Q: The target is an N-acetyltransferase domain-containing protein from Secundilactobacillus: MAPDLKKSVKNWYIQMSEEVTARGVESADAAALVELLNKLQSETETITIDEQIPMLSVQEESDQLELINQSPLDQVIVADFDGSLIGVVSLQCTDSKKAEAELGVGVLKEFWNQGLGSMLVDEAIYWAQTTSKLRKLWLTVIAENAAAIHIYKRAGFEILKAEKMQLPDGEKKNTIMMNLSVKKEF
The starting design is a 69-residue minibinder: MAAMTEEDEDLTPEEREEMAILRMARAELVFRIMLRAFGGSPKRLPKLERELRFVMEAMERIFEAARRR

Predicted structure:
């Protein structure tokens, strides 16, 4: 038995000795995750969601988290700081036949520049390689976001193409699509 | 099953069953949109948003029909 594959817990230290735990999300995290997602959205300068999207109840979110935890092609990992969620990485299947998933990562701005984004991306890739049935991860990032691009390149993502994307507010931004194979090929 | 609301009291049994299905579909779509859109990364969501709009419009038609009775 490989006990490490059932444990998504990783300890990380910020601000000299304060510990952050990277762990798989649980359905009991529903309320905290909603709060985190709302804070992340409010901190972004890029509008990626139509403002007309309704809010889920805590129970609805909990049910969806249970479904995620049963999927071999989807994962959500959170950064837990002393009981508070301060970051998240998600893998969401976009093509089950090709076993491909989109990666998204967010860390509260207060906690930037302490390696948390890189840690979350590394944990998602580790799960994808060791536990999931995924073969490839992909993502899209604003070309001006040098910090995120650095994290992705360091994690092994390669640039696939660049394109302009129209955002919900009508603004066009240069974006970069990147991908990463998570299973070895011969 | 989603909790029943006072508006649901005006629905027929068939309408209540349909509304429950629509609420589950809405929850899944909203969840997937929120998880793909967070973190400042631009993502292309037009299909999910279109499906969500369809579901929400279907829900409104059911409530409108109940209100006309």
């Amino acid at each position: 038995m490989a006990p490490d594959l059932k444990k998504s817990v990783k300890n990380w230290y910020i601000q000299m000795s304060e510990e952050v735990t990277a762990r798989g999300v649980e359905s009991a995290d529903a309320a905290a995750l909603v709060e985190l997602l709302n804070k992340l959205q409010s901190e972004t300068e890029t509008i990626t969601i139509d403002e007309q999207i309704p809010m889920l109840s805590v129970q609805e979110e909990s049910d969806q988290l249970e479904l995620i935890n049963q999927s071999p092609l989807d994962q959500v990992i959170v950064a837990d700081f002393d009981g508070s969620l301060i970051g998240v990485v998600s893998l969401q299947c976009t093509d089950s036949k090709k076993a491909e998933a989109e990666l998204g990562v967010g860390v509260l701005k207060e906690f930037w520049n302490q390696g948390l984004g890189s840690m979350l991306v590394d944990e998602a890739i580790y799960w994808a390689q060791t536990t999931s049935k995924l073969r490839k991860l992909w993502l899209t990032v604003i070309a001006e976001n040098a910090a995120a691009i650095h994290i992705y390149k360091r994690a092994g993502f390669e640039i696939l193409k660049a394109e302009k994307m129209q955002l919900p507010d009508g603004e066009k931004k240069n974006t970069i699509m990147m991908n990463l194979s998570v299973k070895k090929e011969f | 099953m989603a909790a029943m609301t006072e508006e649901d009291e005006d629905l027929t049994p068939e309408e209540r069953e349909e509304m429950a299905i629509l609420r589950m579909a809405r929850a899944e779509l909203v969840f997937r949109i929120m998880l793909r859109a967070f973190g400042g990364s631009p993502k292309r969501l037009p299909k999910l948003e279109r499906e969500l709009r369809f579901v929400m419009e279907a829900m409104e038609r059911i409530f409108e029909a109940a209100r006309r009775r």
Where do they meet?

A: The binder's second helix lies along a largely hydrophobic target surface that includes Leu37, Ile49, Ile53, Pro54 and Leu56, with Glu60, Gln92 and Glu102 offering polar partners. The following loop and third helix add further contacts. All structures and binding effects here are computed, not measured.

Q: Binder Leu35 rests against target Gln92. Is Leu35 to Met likely to hurt the interaction?

A: No, predicted binding stays about the same, so the starting sequence remains the working design. Methionine reaches target Leu37 and Val76, while binder Met34 loses Leu37, perhaps an even trade.

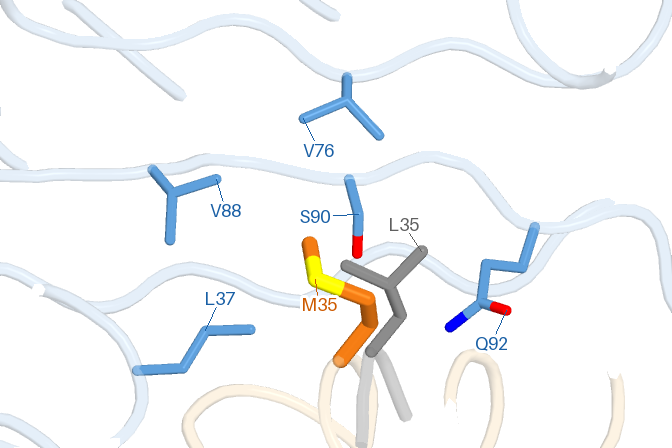
Leu35 to Met near target Leu37, Val76 and Gln92, with the old side chain gray, the new one orange and target residues blue. Only one of the repeated predictions is pictured each time, with dashes for its possible hydrogen bonds; the text goes by what most predictions agree on, which may be fewer bonds.

Q: Binder Glu28 grazes target Gln64, and Ala37 meets target Ile49. Is Glu28 to Val with Ala37 to Val likely to strengthen binding?

A: No, the prediction is weaker. Val28 still grazes Gln64, and Val37 adds target Gln41 and a backbone hydrogen bond to Thr48. Binder Arg26 loses target Pro54, but the contacts don't clearly explain the decline.

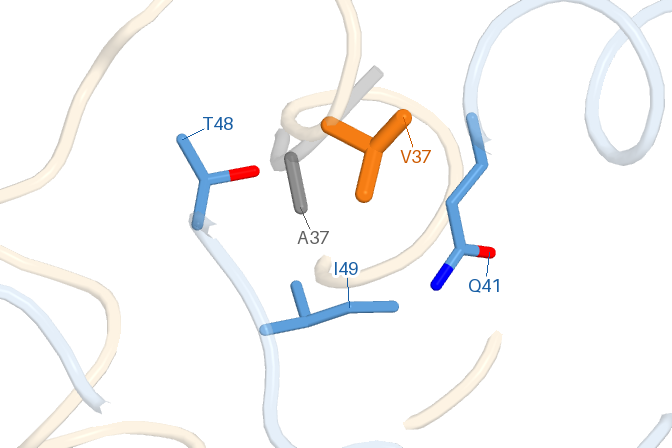
Ala37 to Val beside target Gln41, Thr48 and Ile49.

Q: Binder Ala27 sits against target Glu60. Good or bad for binding: Ala27 to Pro?

A: Bad, in the model. Proline only brushes target Leu56, Glu60 and Gln64, and binder Arg26 and Val30 both lose Pro54. Lacking a backbone NH, proline may distort the helix.

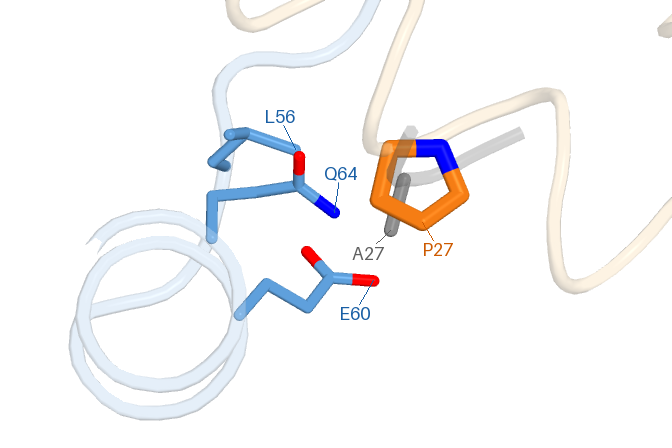
Ala27 to Pro near target Leu56, Glu60 and Gln64.

Q: Those two alanines face target Glu60 and Ile49. Is the variant with Ala27 to His and Ala37 to Phe a better binder?

A: No, it is predicted to be far poorer, with no reliable placement on the target. Either ring might overcrowd a space that fits alanine.

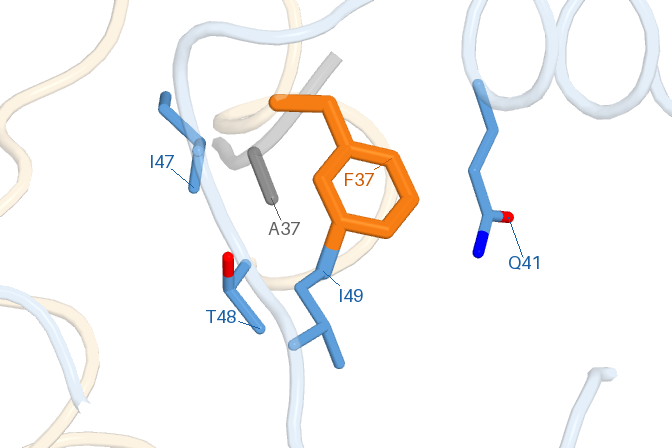
Ala37 to Phe with target Gln41, Ile47, Thr48 and Ile49.

Q: Would Ala27 to Phe, beside target Glu60, plus Leu35 to Tyr, beside target Gln92, hurt the interaction?

A: Yes, severely, according to the prediction. The binding arrangement becomes uncertain. Excess bulk is plausible, though neither mutation is isolated.

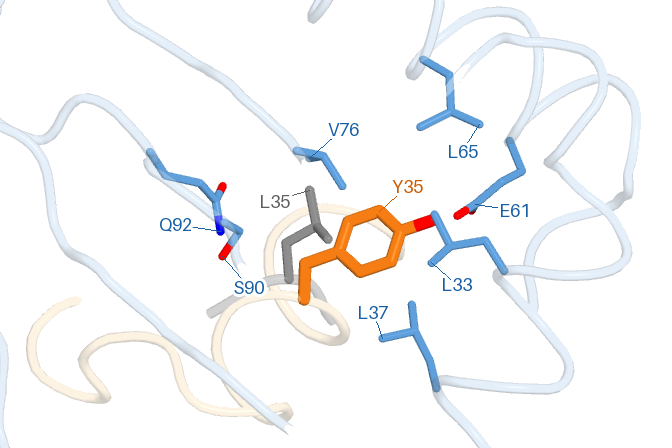
Leu35 to Tyr, overlaid on the earlier design's pose, near target Leu37, Val76 and Gln92.

Q: Binder Phe38 nestles among target Leu37, Leu40, Val88, Gly104 and Val105. Should Phe38 to Tyr strengthen binding, together with Leu35 to Lys next to Gln92?

A: No, computed binding is much weaker, and no dependable complex emerges. Burying a hydroxyl or a charge in these greasy surroundings could be costly.

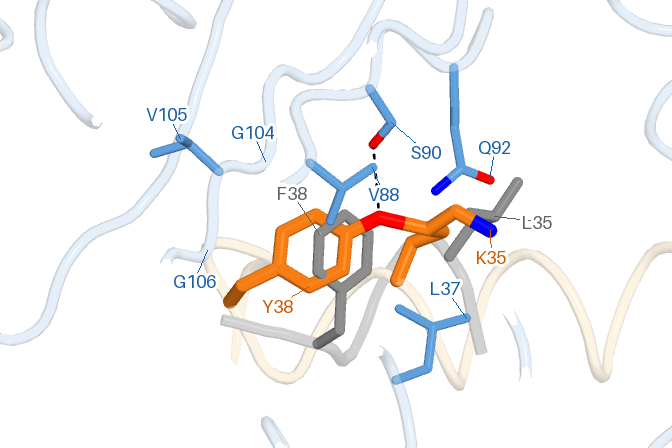
Phe38 to Tyr and Leu35 to Lys near target Leu37, Val88, Gln92 and Val105.

Q: Binder Phe31 lies against target Leu56, Glu61, Gln64, Leu65 and Ile68. Good or bad: Phe31 to Leu, with Phe38 to Val in the Leu40 pocket?

A: Good, by prediction, and this becomes the working design. Leu31 only skims the old partners, and Val38 touches target Leu40 and Gly106. Binder Ala27 moves from Glu60 to Gln64, and Arg32 settles against target Gln92. Smaller side chains may let the helix seat better, but the credit belongs to the pair.

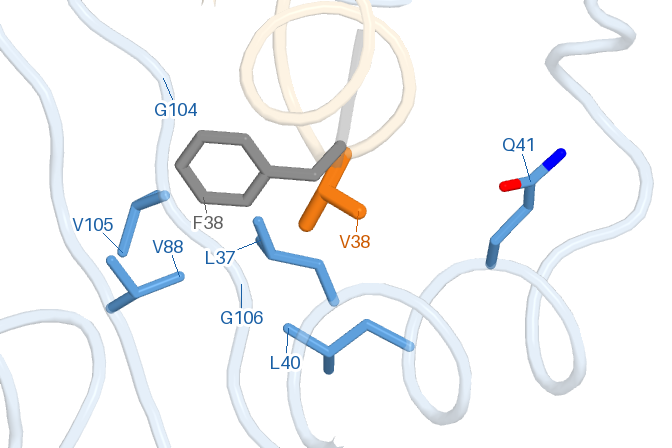
Phe38 to Val among target Leu37, Leu40, Val88 and Gly106.

Q: Binder Leu31 now fits loosely, while Lys43 pairs with target Glu163 near Lys161 and Met165. Does Leu31 to Trp with Lys43 to Arg make a better binder?

A: No, a poorer one in the model. Arg43 keeps the same partners. Trp31 reaches target Leu33 and Val34, but binder Arg32 loses Gln92 and its salt bridge to Asp74. The large ring may nudge the helix out of place.

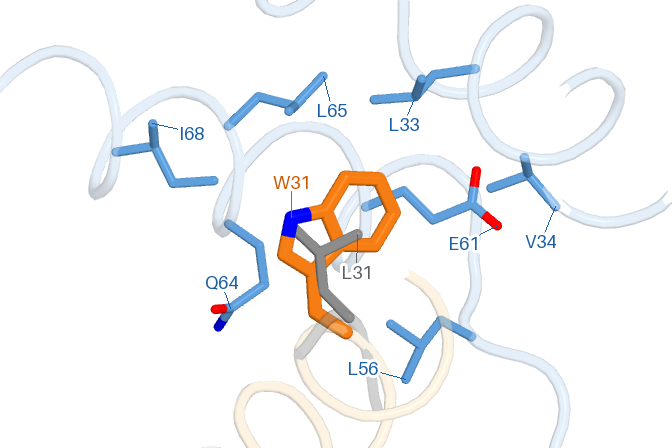
Leu31 to Trp among target Leu33, Val34, Gln64 and Ile68.

Q: Binder Gly39 hardly reaches target Val105. Is Gly39 to Phe likely to hurt?

A: No, predicted binding is about level, and the glycine stays. The ring covers target Val88, Ser90 and Gly104 through Gly106. There is evidently room in the model, but the added contact brings no clear benefit.

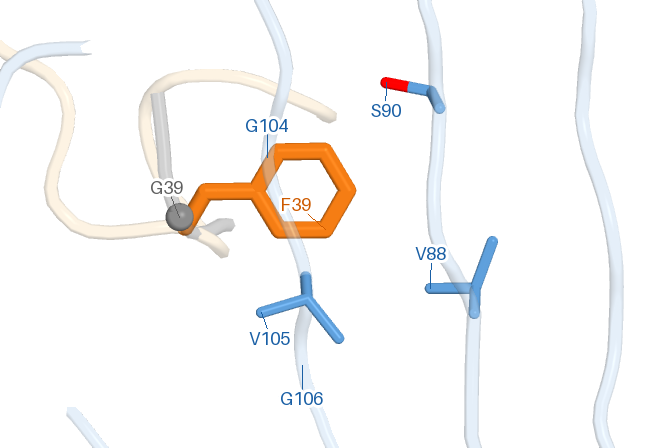
Gly39 to Phe against target Val88, Ser90 and Gly104 through Gly106.

Q: Binder Arg26 leans on target Pro54 and forms a salt bridge with Glu60. Is Arg26 to Phe likely to strengthen binding?

A: No, it is expected to weaken it. Phenylalanine touches Pro54 and Leu56 but cannot pair with Glu60, and binder Val30 loses Pro54. The charge probably matters more than extra hydrophobic surface.

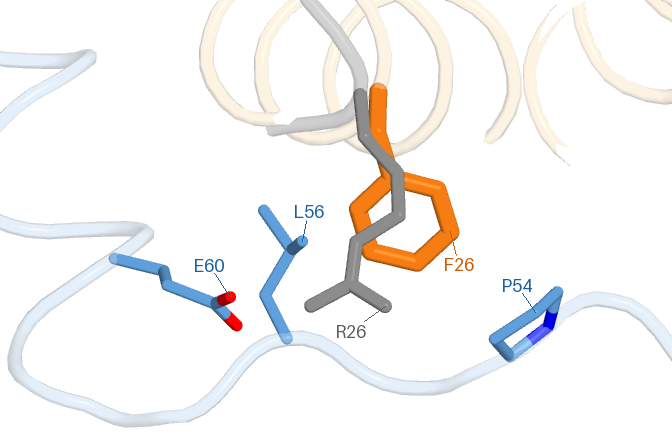
Arg26 to Phe near target Pro54, Leu56 and Glu60.

Q: Binder Leu35 now contacts target Leu37, Ser90 and Gln92, while Arg36 touches Gln92 and pairs with Glu102. Good or bad: Leu35 to Thr plus Arg36 to Tyr?

A: Very bad, as modelled. Thr35 keeps Leu37 and hydrogen-bonds to Gln92, and Tyr36 hydrogen-bonds to Glu102. These bonds may not repay the lost leucine bulk and Arg36 salt bridge, even though binder Arg44 now pairs with Glu102.

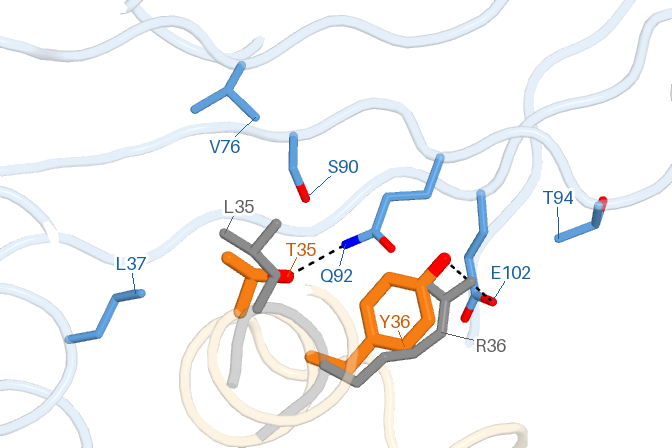
Leu35 to Thr and Arg36 to Tyr near target Leu37, Gln92 and Glu102.

Q: Binder Arg44, on the third helix, lies against target Thr94 and Trp138. Is the Arg44 to Ile variant a better binder?

A: Yes, it is predicted to be, and it becomes the working design. Isoleucine keeps both partners and probably suits the tryptophan surface without bringing a charge that needs solvating. Binder Leu31 also gains target Gln64, Leu35 gains Val76, and Arg36 hydrogen-bonds to Gln92.

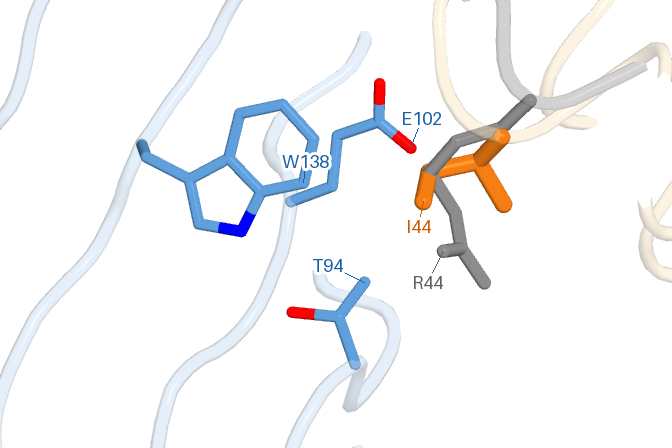
Arg44 to Ile beside target Thr94, Glu102 and Trp138.

Q: Binder Arg26 still holds target Pro54 and Glu60, and Gly39 skims Val105 and Thr140. Would Arg26 to His with Gly39 to Arg hurt?

A: Yes, predicted binding falls sharply, leaving no trustworthy pose. Histidine probably forfeits the salt bridge. Since position 39 tolerates phenylalanine, any trouble there more likely reflects charge than size.

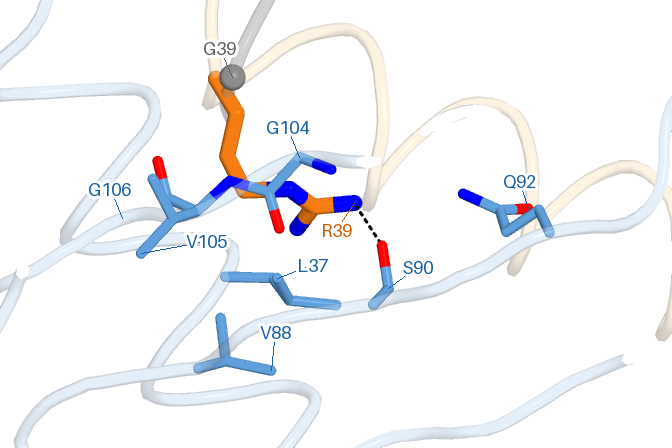
Gly39 to Arg near target Val88, Ser90, Gln92 and Val105.

Q: Binder Val30 touches target Ile53, Pro54 and Leu56, while Leu45 has no consistent partner. Should Val30 to Ile with Leu45 to Ala strengthen binding?

A: No, the prediction is far weaker. The binder shifts and Ile30 loses Ile53, while binder Arg32, Leu35 and Arg36 lose links to target Asp74, Val76 and Gln92. Ala45 stays out of steady contact. Crowding at 30 or lost internal support at 45 could be responsible.

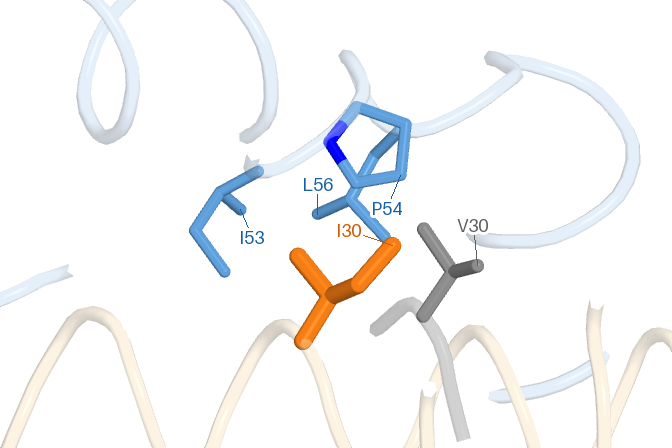
Val30 to Ile beside target Ile53, Pro54 and Leu56.

Q: Binder Ile33 meets target Ile49 and Ile53, and Met56 meets Pro54. Good or bad: Ile33 to Leu with Met56 to Phe?

A: Very bad in the prediction, which finds no convincing docking. Both stay hydrophobic, suggesting that this target loop is sensitive to shape, though either mutation could be the cause.

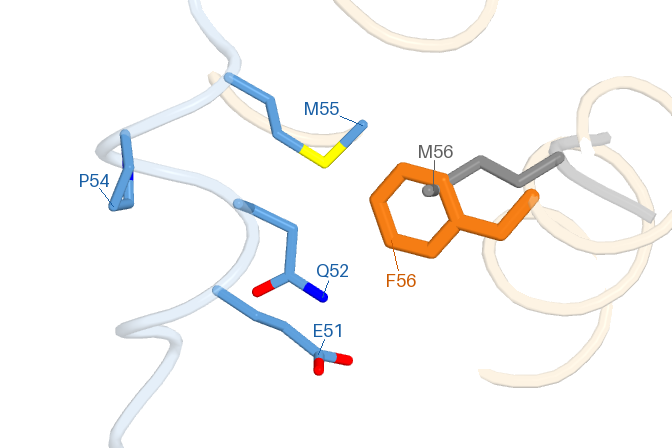
Met56 to Phe near target Glu51, Gln52, Pro54 and Met55.

Q: Binder Leu45 makes no lasting target contact. Does Leu45 to Ile give a better binder?

A: No, they are predicted to be on par, so leucine stays. Ile45 picks up target Ile49 as binder Ala37 loses it, and other contacts reshuffle, apparently without net gain.

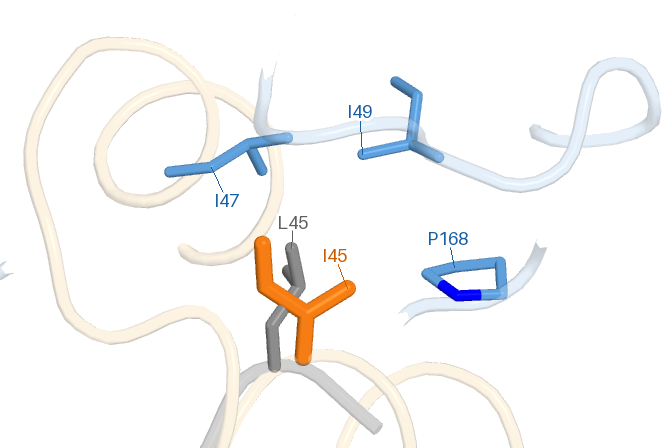
Leu45 to Ile near target Ile47, Ile49 and Pro168.

Q: Which design is best overall?

A: The one carrying Phe31 to Leu, Phe38 to Val and Arg44 to Ile. It is predicted to bind far better than the start, with a confidently modelled interface: MAAMTEEDEDLTPEEREEMAILRMARAELVLRIMLRAVGGSPKILPKLERELRFVMEAMERIFEAARRR

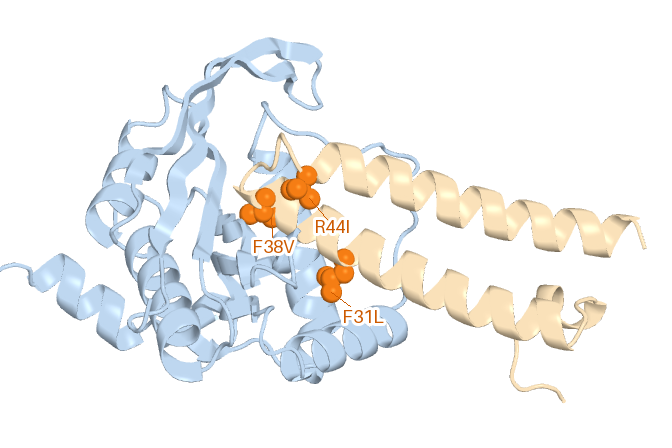
The final complex, with the target pale blue, the binder pale orange and side chains that differ from the start as orange spheres.

Q: What does this target want from a binder?

A: The predictions favor a snug hydrophobic face with charged partners around it. Binder Val30, Ile33, Ala37, Leu52 and Met56 cover the target loop bearing Ile49, Ile53 and Pro54. Met34 and Leu35 meet target Leu37, with methionine also tolerated at 35. Modest aliphatic side chains at 31 and 38 are favored together over phenylalanines, and isoleucine at 44 suits target Trp138.

On the polar side, the favored design pairs binder Arg26 with target Glu60, Arg32 with Asp74, Arg36 with Glu102 and Lys43 with Glu163, and both Arg32 and Arg36 hydrogen-bond to Gln92.

The predictions argue against proline at 27 and against trading away Arg26's charge. With less certainty, because these mutations come in pairs, they discourage larger residues at 27 and 37, tryptophan at 31, polar or charged ones at 35, 38 and 39, replacing Arg36, and reshaping 30, 33 or 56. Extra contact alone does not reliably improve predicted binding.